The target is a putative MobA-like protein: MNPSSITVAAIILAAGRATRMRDHGHKLLAKFDGVPLIRRTVSIAMASRSSSVTVVTGYRRDDIENSIDGMGAHIVHNPNFSVGIGSSIVAGFSGSHVKSAAGAIIMLADMPKLETEHLNRLIAVFRENNGRSIVRAVSGSSPGHPVILPSTFYERVIALNGDFGARQIMDKSKGDTIEVDIGNAAIRDVDTPEAIIAAGGLLDQEASQTEL

The starting nanobody, numbered sequentially along its chain: QVQLQESGGGLVQPGGSLRLSCAASGFAIFIYAVSWVRQAPGEGREWVSYIVWAYQKTYYADSVKGRFTIARDNVKNTLYLLMDSLKSDDTAVYYCARILRIIDDGGDWIVFAVWGQGTQVTVSS

Folding the sequences together gives this model.
């Protein structure tokens, strides 16, 4: 296969409830330098060498979708988002622009250290290996995100919907997985108000008067 | 005031070519995703091609792939649609529209925010 024809679609998982935020708003709407985290993540993916960007929405879909208006990302809604992250990965693979790609880079939306250069490095490694191998971001020996899955894995991921999707496939495929060390960007997420503030974010408070 | 204005339509023979223009005023077109949309007589509106301007991602409906090319001119704040190998089925009013949201529900369903006035393309043998 011609390496230049090896396309990677980006999937951004943005459907979860973020229950560890309690009543401090949605973590993906917290602002980093005035920009909601989800919009920042979409920008990073859009600027990358991915062929397309699909955002999987679920919990508070209207708020998430409003925050990325005008960006030209593709939106797939997962009505089953409460089942778990696996259902959102499956919903992402249903995307029309994902199905036609040679692989999908699966991104969590709550990783504030992730940059476009990290995505491009994973994509380059995937293309260099003819799109045959899983490519996973790591921090030293710690496995992380993003992960590129070749299209040959899509049916297996769909068959394993629920709790175990990509993780179960990753466990069974670790000998064939190429690891790319991107440092703390692979493992640092924000799941709590404290983590958001520590990462330099400003909390979003739903219907808060302080935002006006 | 925010406006989009199309031009460049006309009568053309099958196999011919046209270039449509969409000039934006009141906003910088390169910040937004923008689409060409067409409406044949008696039909609904159908997106043809769109561009996410800032990141140079371009998309085409299957019916026009390989025949149409979307292009831009940042200096003129203008979007183009270069149409080659025109068929009678391409006869329609062509609009330029700013994209608000793209919903992928088995294909692209696009929510538009700002519409142009349209320009007629007629492909007639």
């Amino acid at each position: 296969m011609n390496p230049s024809s090896i396309t990677v679609a980006a999937i951004i998982l943005a459907a979860g409830r973020a229950t560890r935020m309690r009543d401090h708003g949605h973590k993906l709407l917290a602002k980093f330098d005035g920009v909601p985290l989800i919009r920042r993540t979409v920008s990073i993916a859009m600027a990358s060498r991915s062929s397309s960007v699909t955002v999987v929405t679920g919990y508070r879909r209207d708020d998430i979708e409003n925050s990325i208006d005008g960006m030209g990302a593709h939106i797939v809604h997962n009505p089953n988002f409460s089942v778990g992250i696996g259902s959102s990965i499956v919903a992402g693979f249903s995307g029309s622009h994902v199905k036609s790609a040679a692989g999908a880079i699966i991104m969590l939306a709550d990783m504030p250290k992730l940059e476009t250069e990290h995505l491009n490095r994973l994509i380059a490694v995937f293309r260099e290996n003819n799109g045959r191998s899983i490519v996973r971001a790591v921090s030293g020996s710690s496995p992380g995100h993003p992960v590129i899955l070749p299209s040959t894995f899509y049916e297996r991921v769909i068959a394993l919907n629920g709790d175990f999707g990509a993780r179960q496939i990753m466990d069974k495929s670790k000998g064939d997985t190429i690891e790319v060390d991107i440092g703390n960007a692979a493992i640092r997420d924000v799941d709590t108000p404290e983590a958001i503030i520590a990462a330099g974010g400003l909390l979003d408070q739903e219907a808060s008067q302080t935002e006006l | 005031q925010v406006q989009l204005q199309e031009s460049g339509g006309g009568l053309v023979q099958p196999g011919g070519s046209l270039r449509l223009s969409c000039a934006a005023s009141g906003f910088a077109i390169f910040i937004y995703a923008v689409s060409w949309v067409r409406q044949a007589p008696g039909e609904g509106r159908e997106w043809v091609s769109y561009i996410v301007w800032a990141y140079q991602k371009t998309y085409y409906a299957d019916s026009v792939k390989g025949r149409f090319t979307i292009a831009r001119d940042n200096v003129k704040n203008t979007l183009y649609l270069l149409m080659d190998s025109l068929k009678s089925d391409d006869t329609a009013v062509y609009y330029c529209a700013r994209i608000l949201r793209i919903i992928d529900d088995g294909g692209d369903w696009i929510v538009f925010a700002v519409w142009g006035q349209g320009t007629q393309v007629t492909v007639s043998s």

All structures and effects below come from comparing computed models, not from measurement.

The first variant is Tyr59Ser in CDR2, where the tyrosine rests against the target's His74 and His97. Predicted binding shows a loss relative to the starting design. Serine makes no lasting contact, and binder Tyr50 loses its hydrogen bond to target His74, so the ring probably supports its neighbour as well as covering the histidines.

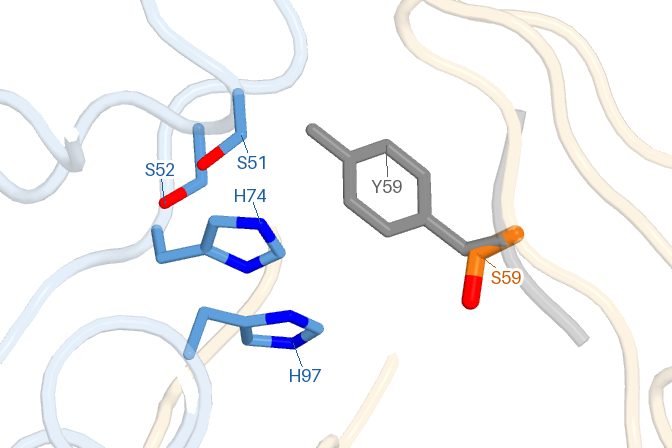
Tyr59Ser near target His74 and His97, with the old side chain gray, the new one orange and target residues blue. Throughout, dashed lines are the polar contacts of just the one model drawn; the text follows the consensus of the predictions, so the two can differ.

Leu100Arg changes a CDR3 residue that touches target Asp69 and pairs backbone to backbone with Gly70. The model expects binding to rise, making this the current lead. Arginine keeps those contacts and adds a salt bridge to Asp69 and a hydrogen bond to target Asn66. A positive charge likely suits this acidic spot better than a hydrocarbon.

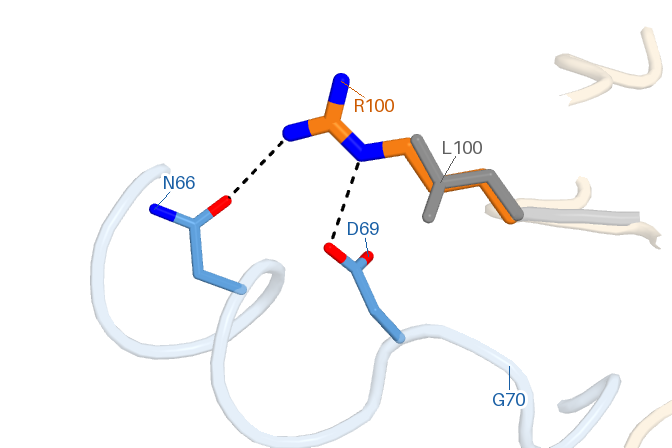
Leu100Arg with target Asn66, Asp69 and Gly70.

Ala113Asp alters a CDR3 position with no consistent target contact. The way I read the prediction, it is a large loss for binding. The model cannot place the binder reliably, so contacts offer no explanation, though the charge might disturb the base of the loop.

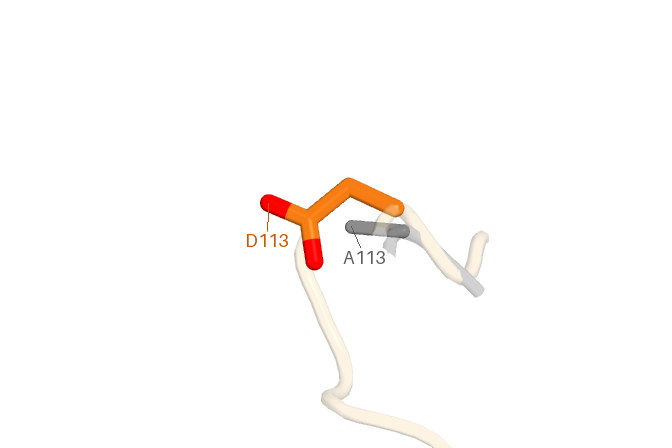
Ala113Asp overlaid on the earlier pose, with no target residue close enough to draw.

Asp104Glu lengthens a CDR3 residue that pairs with the backbone of target Ile75, hydrogen-bonds to Ser96 and lies against Val76, Gly95 and Ser96. With this substitution, the target is expected to find the binder a much looser partner. Glutamate retains the hydrogen bonds and trades packing against Ser96 for His74, which hardly explains so large a drop.

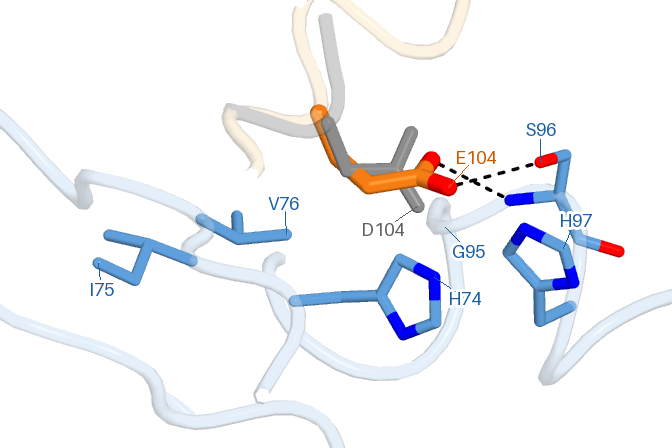
Asp104Glu with target His74, Ile75, Val76, Gly95 and Ser96.

Trp53Ala removes a CDR2 ring that only grazes target Ser43. Afterwards the binder is predicted to bind tighter, and the current lead now carries both Arg100 and Ala53. Alanine settles against target Met71 and forms a backbone hydrogen bond with it. I suspect the bulky tryptophan keeps the main chains apart.

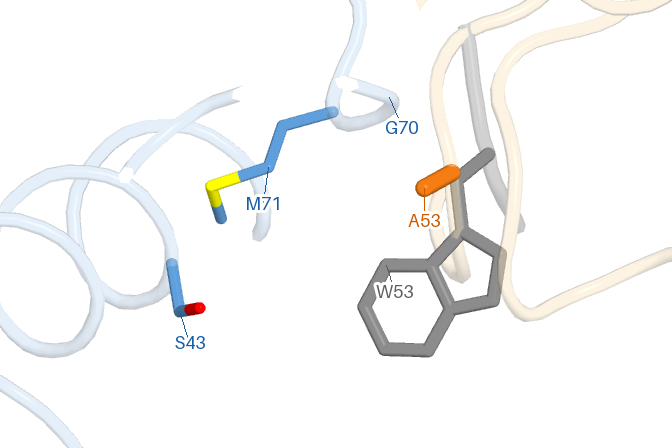
Trp53Ala with target Ser43, Gly70 and Met71.

Asp104Glu comes up again on this new background, where the aspartate still engages target Ile75, Val76, Gly95 and Ser96. The computed result for binding is a loss against the current lead. The hydrogen bonds at this position survive, but packing shifts from Gly95 and Ser96 to His74, and binder Tyr59, Ile103 and Asp108 each give up some contact. Both attempts suggest that the longer side chain fits less well.

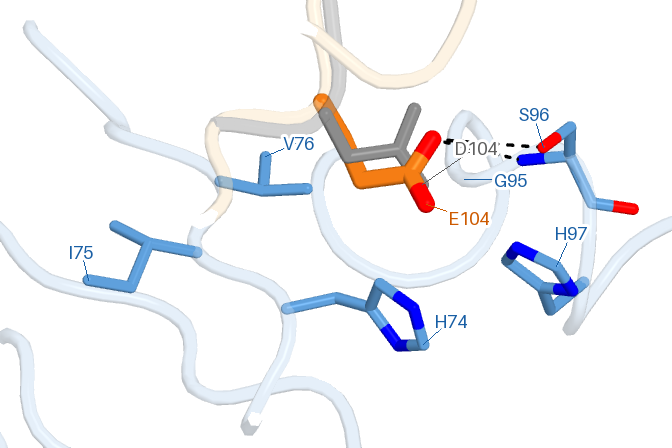
Asp104Glu on the Ala53 background, with target His74, Ile75, Val76 and Ser96.

Asp104Gly removes that same side chain from its place beside target Ser96. Here the model expects binding to fall. Only the backbone bond to Ile75 remains at this position, and binder Tyr59, Ile103 and Asp108 again lose contacts. Binder Gly106 gains a backbone bond to target Ser94, apparently too little to replace the aspartate's hold on Ser96.

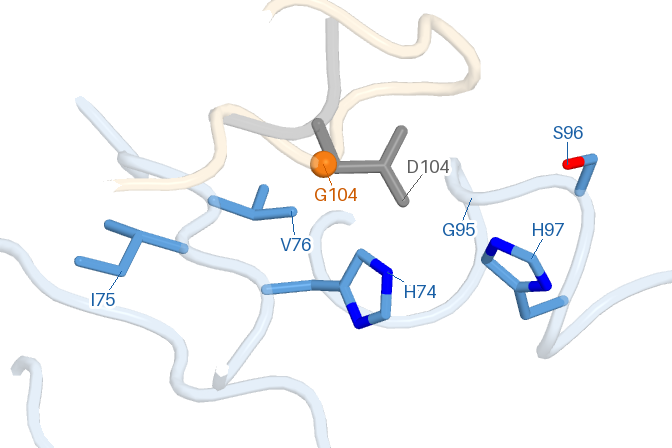
Asp104Gly with target Ile75, Val76, Gly95 and Ser96.

Asp108Ser replaces a CDR3 residue that leans on target His97 and hydrogen-bonds to it. As I see it, this is a predicted loss for binding. Serine merely brushes target Ser96, and binder Tyr59 loses a hydrogen bond to target Ser51. A short, neutral hydroxyl is probably a poor stand-in for a carboxylate beside histidine.

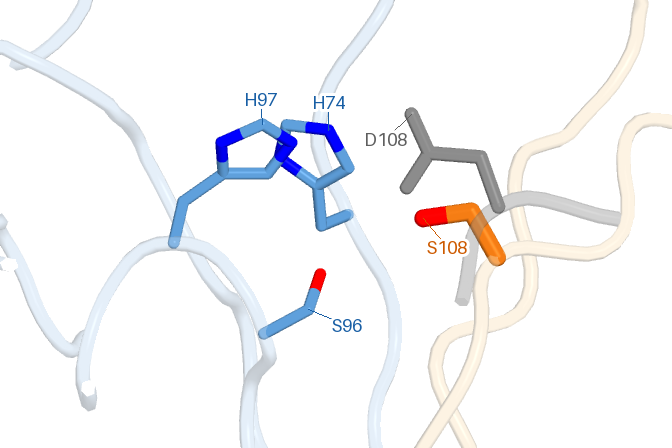
Asp108Ser with target His74, Ser96 and His97.

Asp108Glu keeps the charge of that His97 partner and extends its reach. Engineer this in, and the target gets a far looser partner in the model. No dependable binding arrangement emerges, so there are no new contacts to interpret. Taken with the serine variant, it suggests that aspartate's length matters along with its charge.

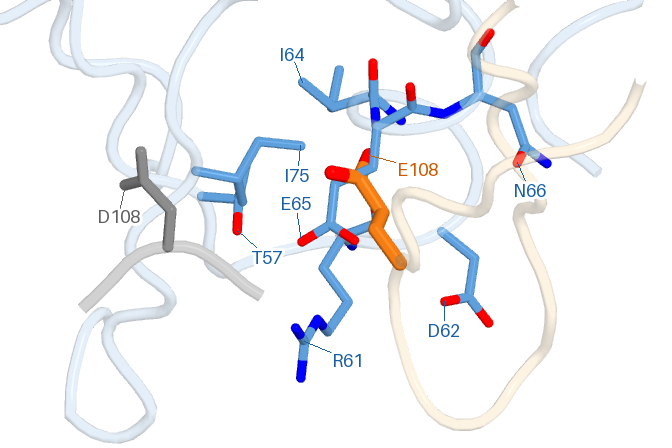
Asp108Glu overlaid on the earlier pose, with target Arg61, Glu65, Asn66 and Ile75.

Tyr59Asp returns to the CDR2 tyrosine, which in the current lead covers target Ser52, His74 and His97 and hydrogen-bonds to the Ser51 backbone. After this substitution, the binder is predicted to bind much more loosely. Aspartate scarcely reaches His97, and binder Ala53 comes away from target Met71, although binder Tyr32 now touches target Gly70. A small acid presumably cannot supply the ring's broad surface.

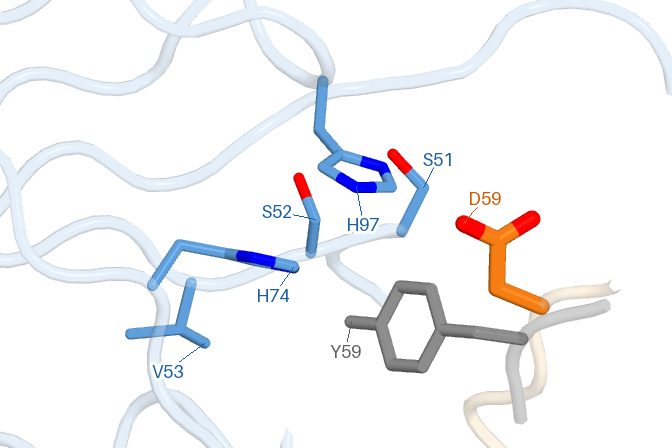
Tyr59Asp with target Ser51, Ser52, His74 and His97.

Arg101Gly affects a CDR3 arginine that forms salt bridges with target Glu65 and Asp69, hydrogen-bonds to Asn66 and lies along Glu65 and Ile75. Modelled binding shows a large loss relative to the current lead. Glycine holds none of these contacts, and binder Arg100 stops packing against Asp69. Lost charge pairing is the likely cause, perhaps compounded by a floppier loop.

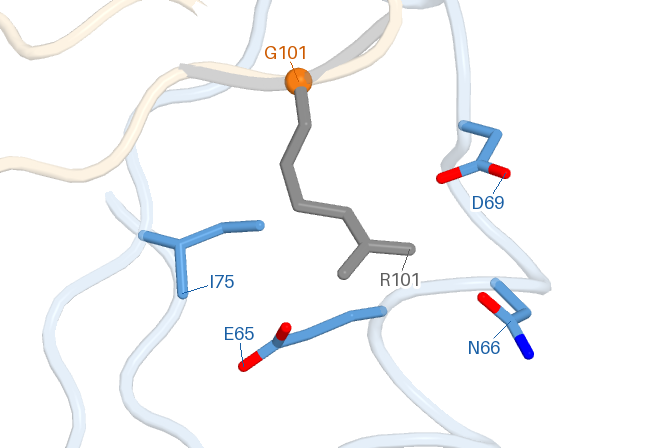
Arg101Gly with target Glu65, Asn66, Asp69 and Ile75.

Lys57Met swaps a CDR2 lysine that hydrogen-bonds to the backbone of target Met46, Ser48 and Ser50 while nestling among Met46, Ser51, Ser52 and Val53. The model expects binding to hold about level, and the current lead keeps lysine. Methionine preserves the packing and extends it to Ser50, but those hydrogen bonds go, as does the one from binder Tyr59 to target Ser51. Packing may be what counts here, or lysine's bonds may only repay the cost of burying its charge.

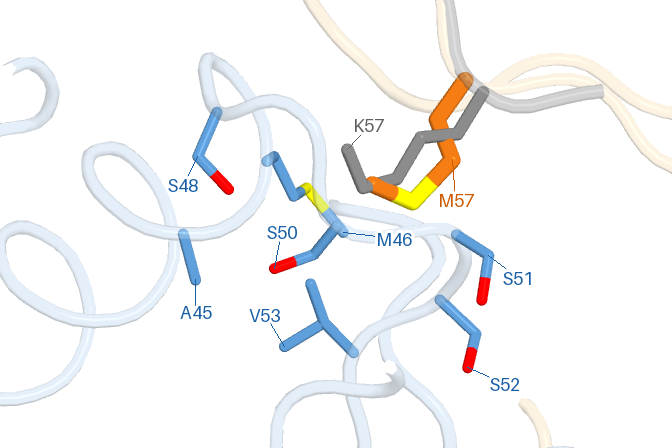
Lys57Met with target Met46, Ser48 and Ser50 through Val53.

Tyr59Ala cuts the side chain touching target Ser51, Ser52, His74 and His97 down to a methyl. I read the modelled outcome as a large loss for binding. Alanine finds no stable contact and binder Ala53 again leaves target Met71, while binder Gly107 gains a backbone bond to target Ser96. With serine, aspartate and alanine all falling short, the missing ring looks like the common cause.

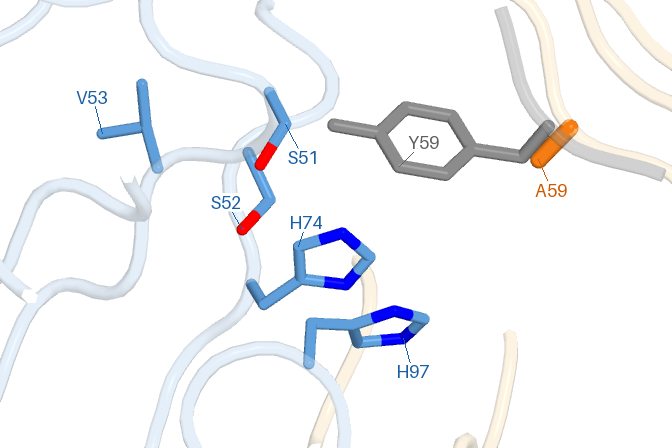
Tyr59Ala with target Ser51, Ser52, His74 and His97.

Ala33His enlarges a CDR1 residue whose backbone hydrogen-bonds to that of target Gly70. With histidine here, the target is predicted to find the binder a much looser partner. The model settles on no trustworthy complex, so I can only guess that the ring crowds a close approach between main chains.

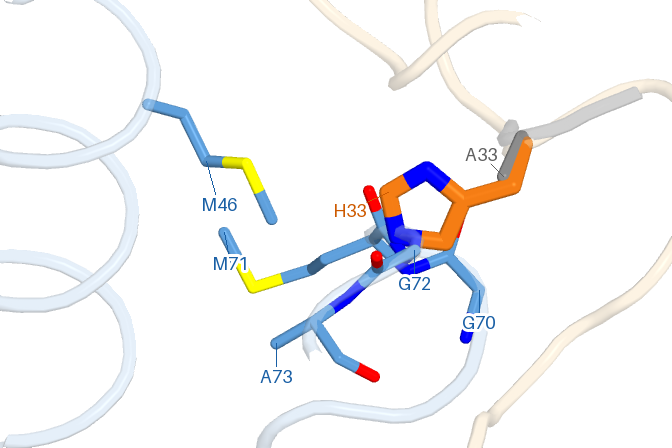
Ala33His overlaid on the earlier pose, with target Met46 and Gly70 through Ala73.

Ile103Tyr changes a CDR3 residue that sits against target Ile75. After this substitution, the binder is expected to bind tighter, and the variant becomes the current lead. Tyrosine keeps the Ile75 contact and adds a hydrogen bond to target Glu65. Its ring seems to do isoleucine's job while its hydroxyl reaches the acid.

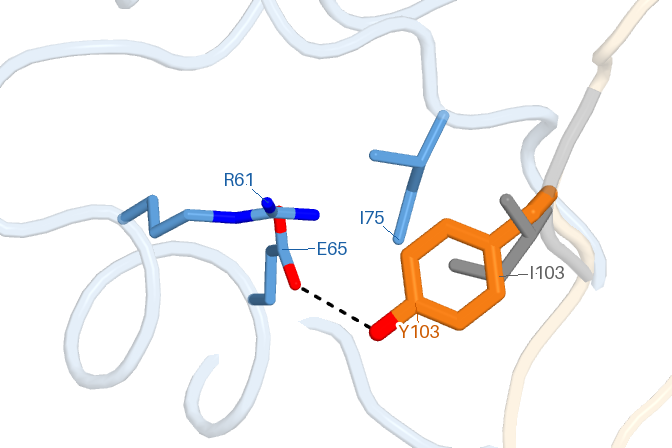
Ile103Tyr with target Arg61, Glu65 and Ile75.

The best design overall combines Trp53Ala, Leu100Arg and Ile103Tyr. Its interface is confidently modelled, and its predicted binding is far better than that of the starting nanobody.

Its sequence is: QVQLQESGGGLVQPGGSLRLSCAASGFAIFIYAVSWVRQAPGEGREWVSYIVAAYQKTYYADSVKGRFTIARDNVKNTLYLLMDSLKSDDTAVYYCARIRRIYDDGGDWIVFAVWGQGTQVTVSS

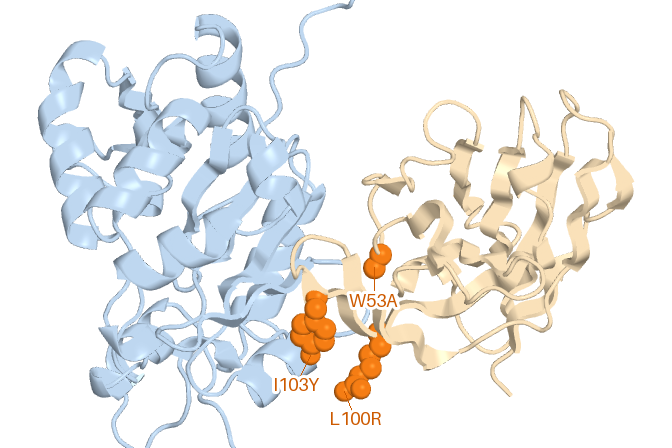
The final complex, with the target pale blue, the binder pale orange and the Trp53Ala, Leu100Arg and Ile103Tyr side chains as orange spheres.

For this target, the predictions favor close main-chain pairing: binder residues 33 and 100 with target Gly70, 53 with Met71, and 102 and 104 with Ile75. Alanine suits binder positions 33 and 53, probably because it leaves room for that approach. The target's acidic patch at Glu65 and Asp69 is best met by arginines at binder positions 100 and 101 and a tyrosine at 103. Around target His74, Ser96 and His97, the models prefer the binder's aromatic Tyr59 and its short acids Asp104 and Asp108, while binder position 57 accepts the long side chain of either lysine or methionine.

The predictions argue against bulky rings at binder positions 33 and 53, small residues at 59, stripping the side chain from 101, lengthening or trimming the aspartates at 104 and 108, and placing aspartate at 113, even though that position lies outside the contact surface.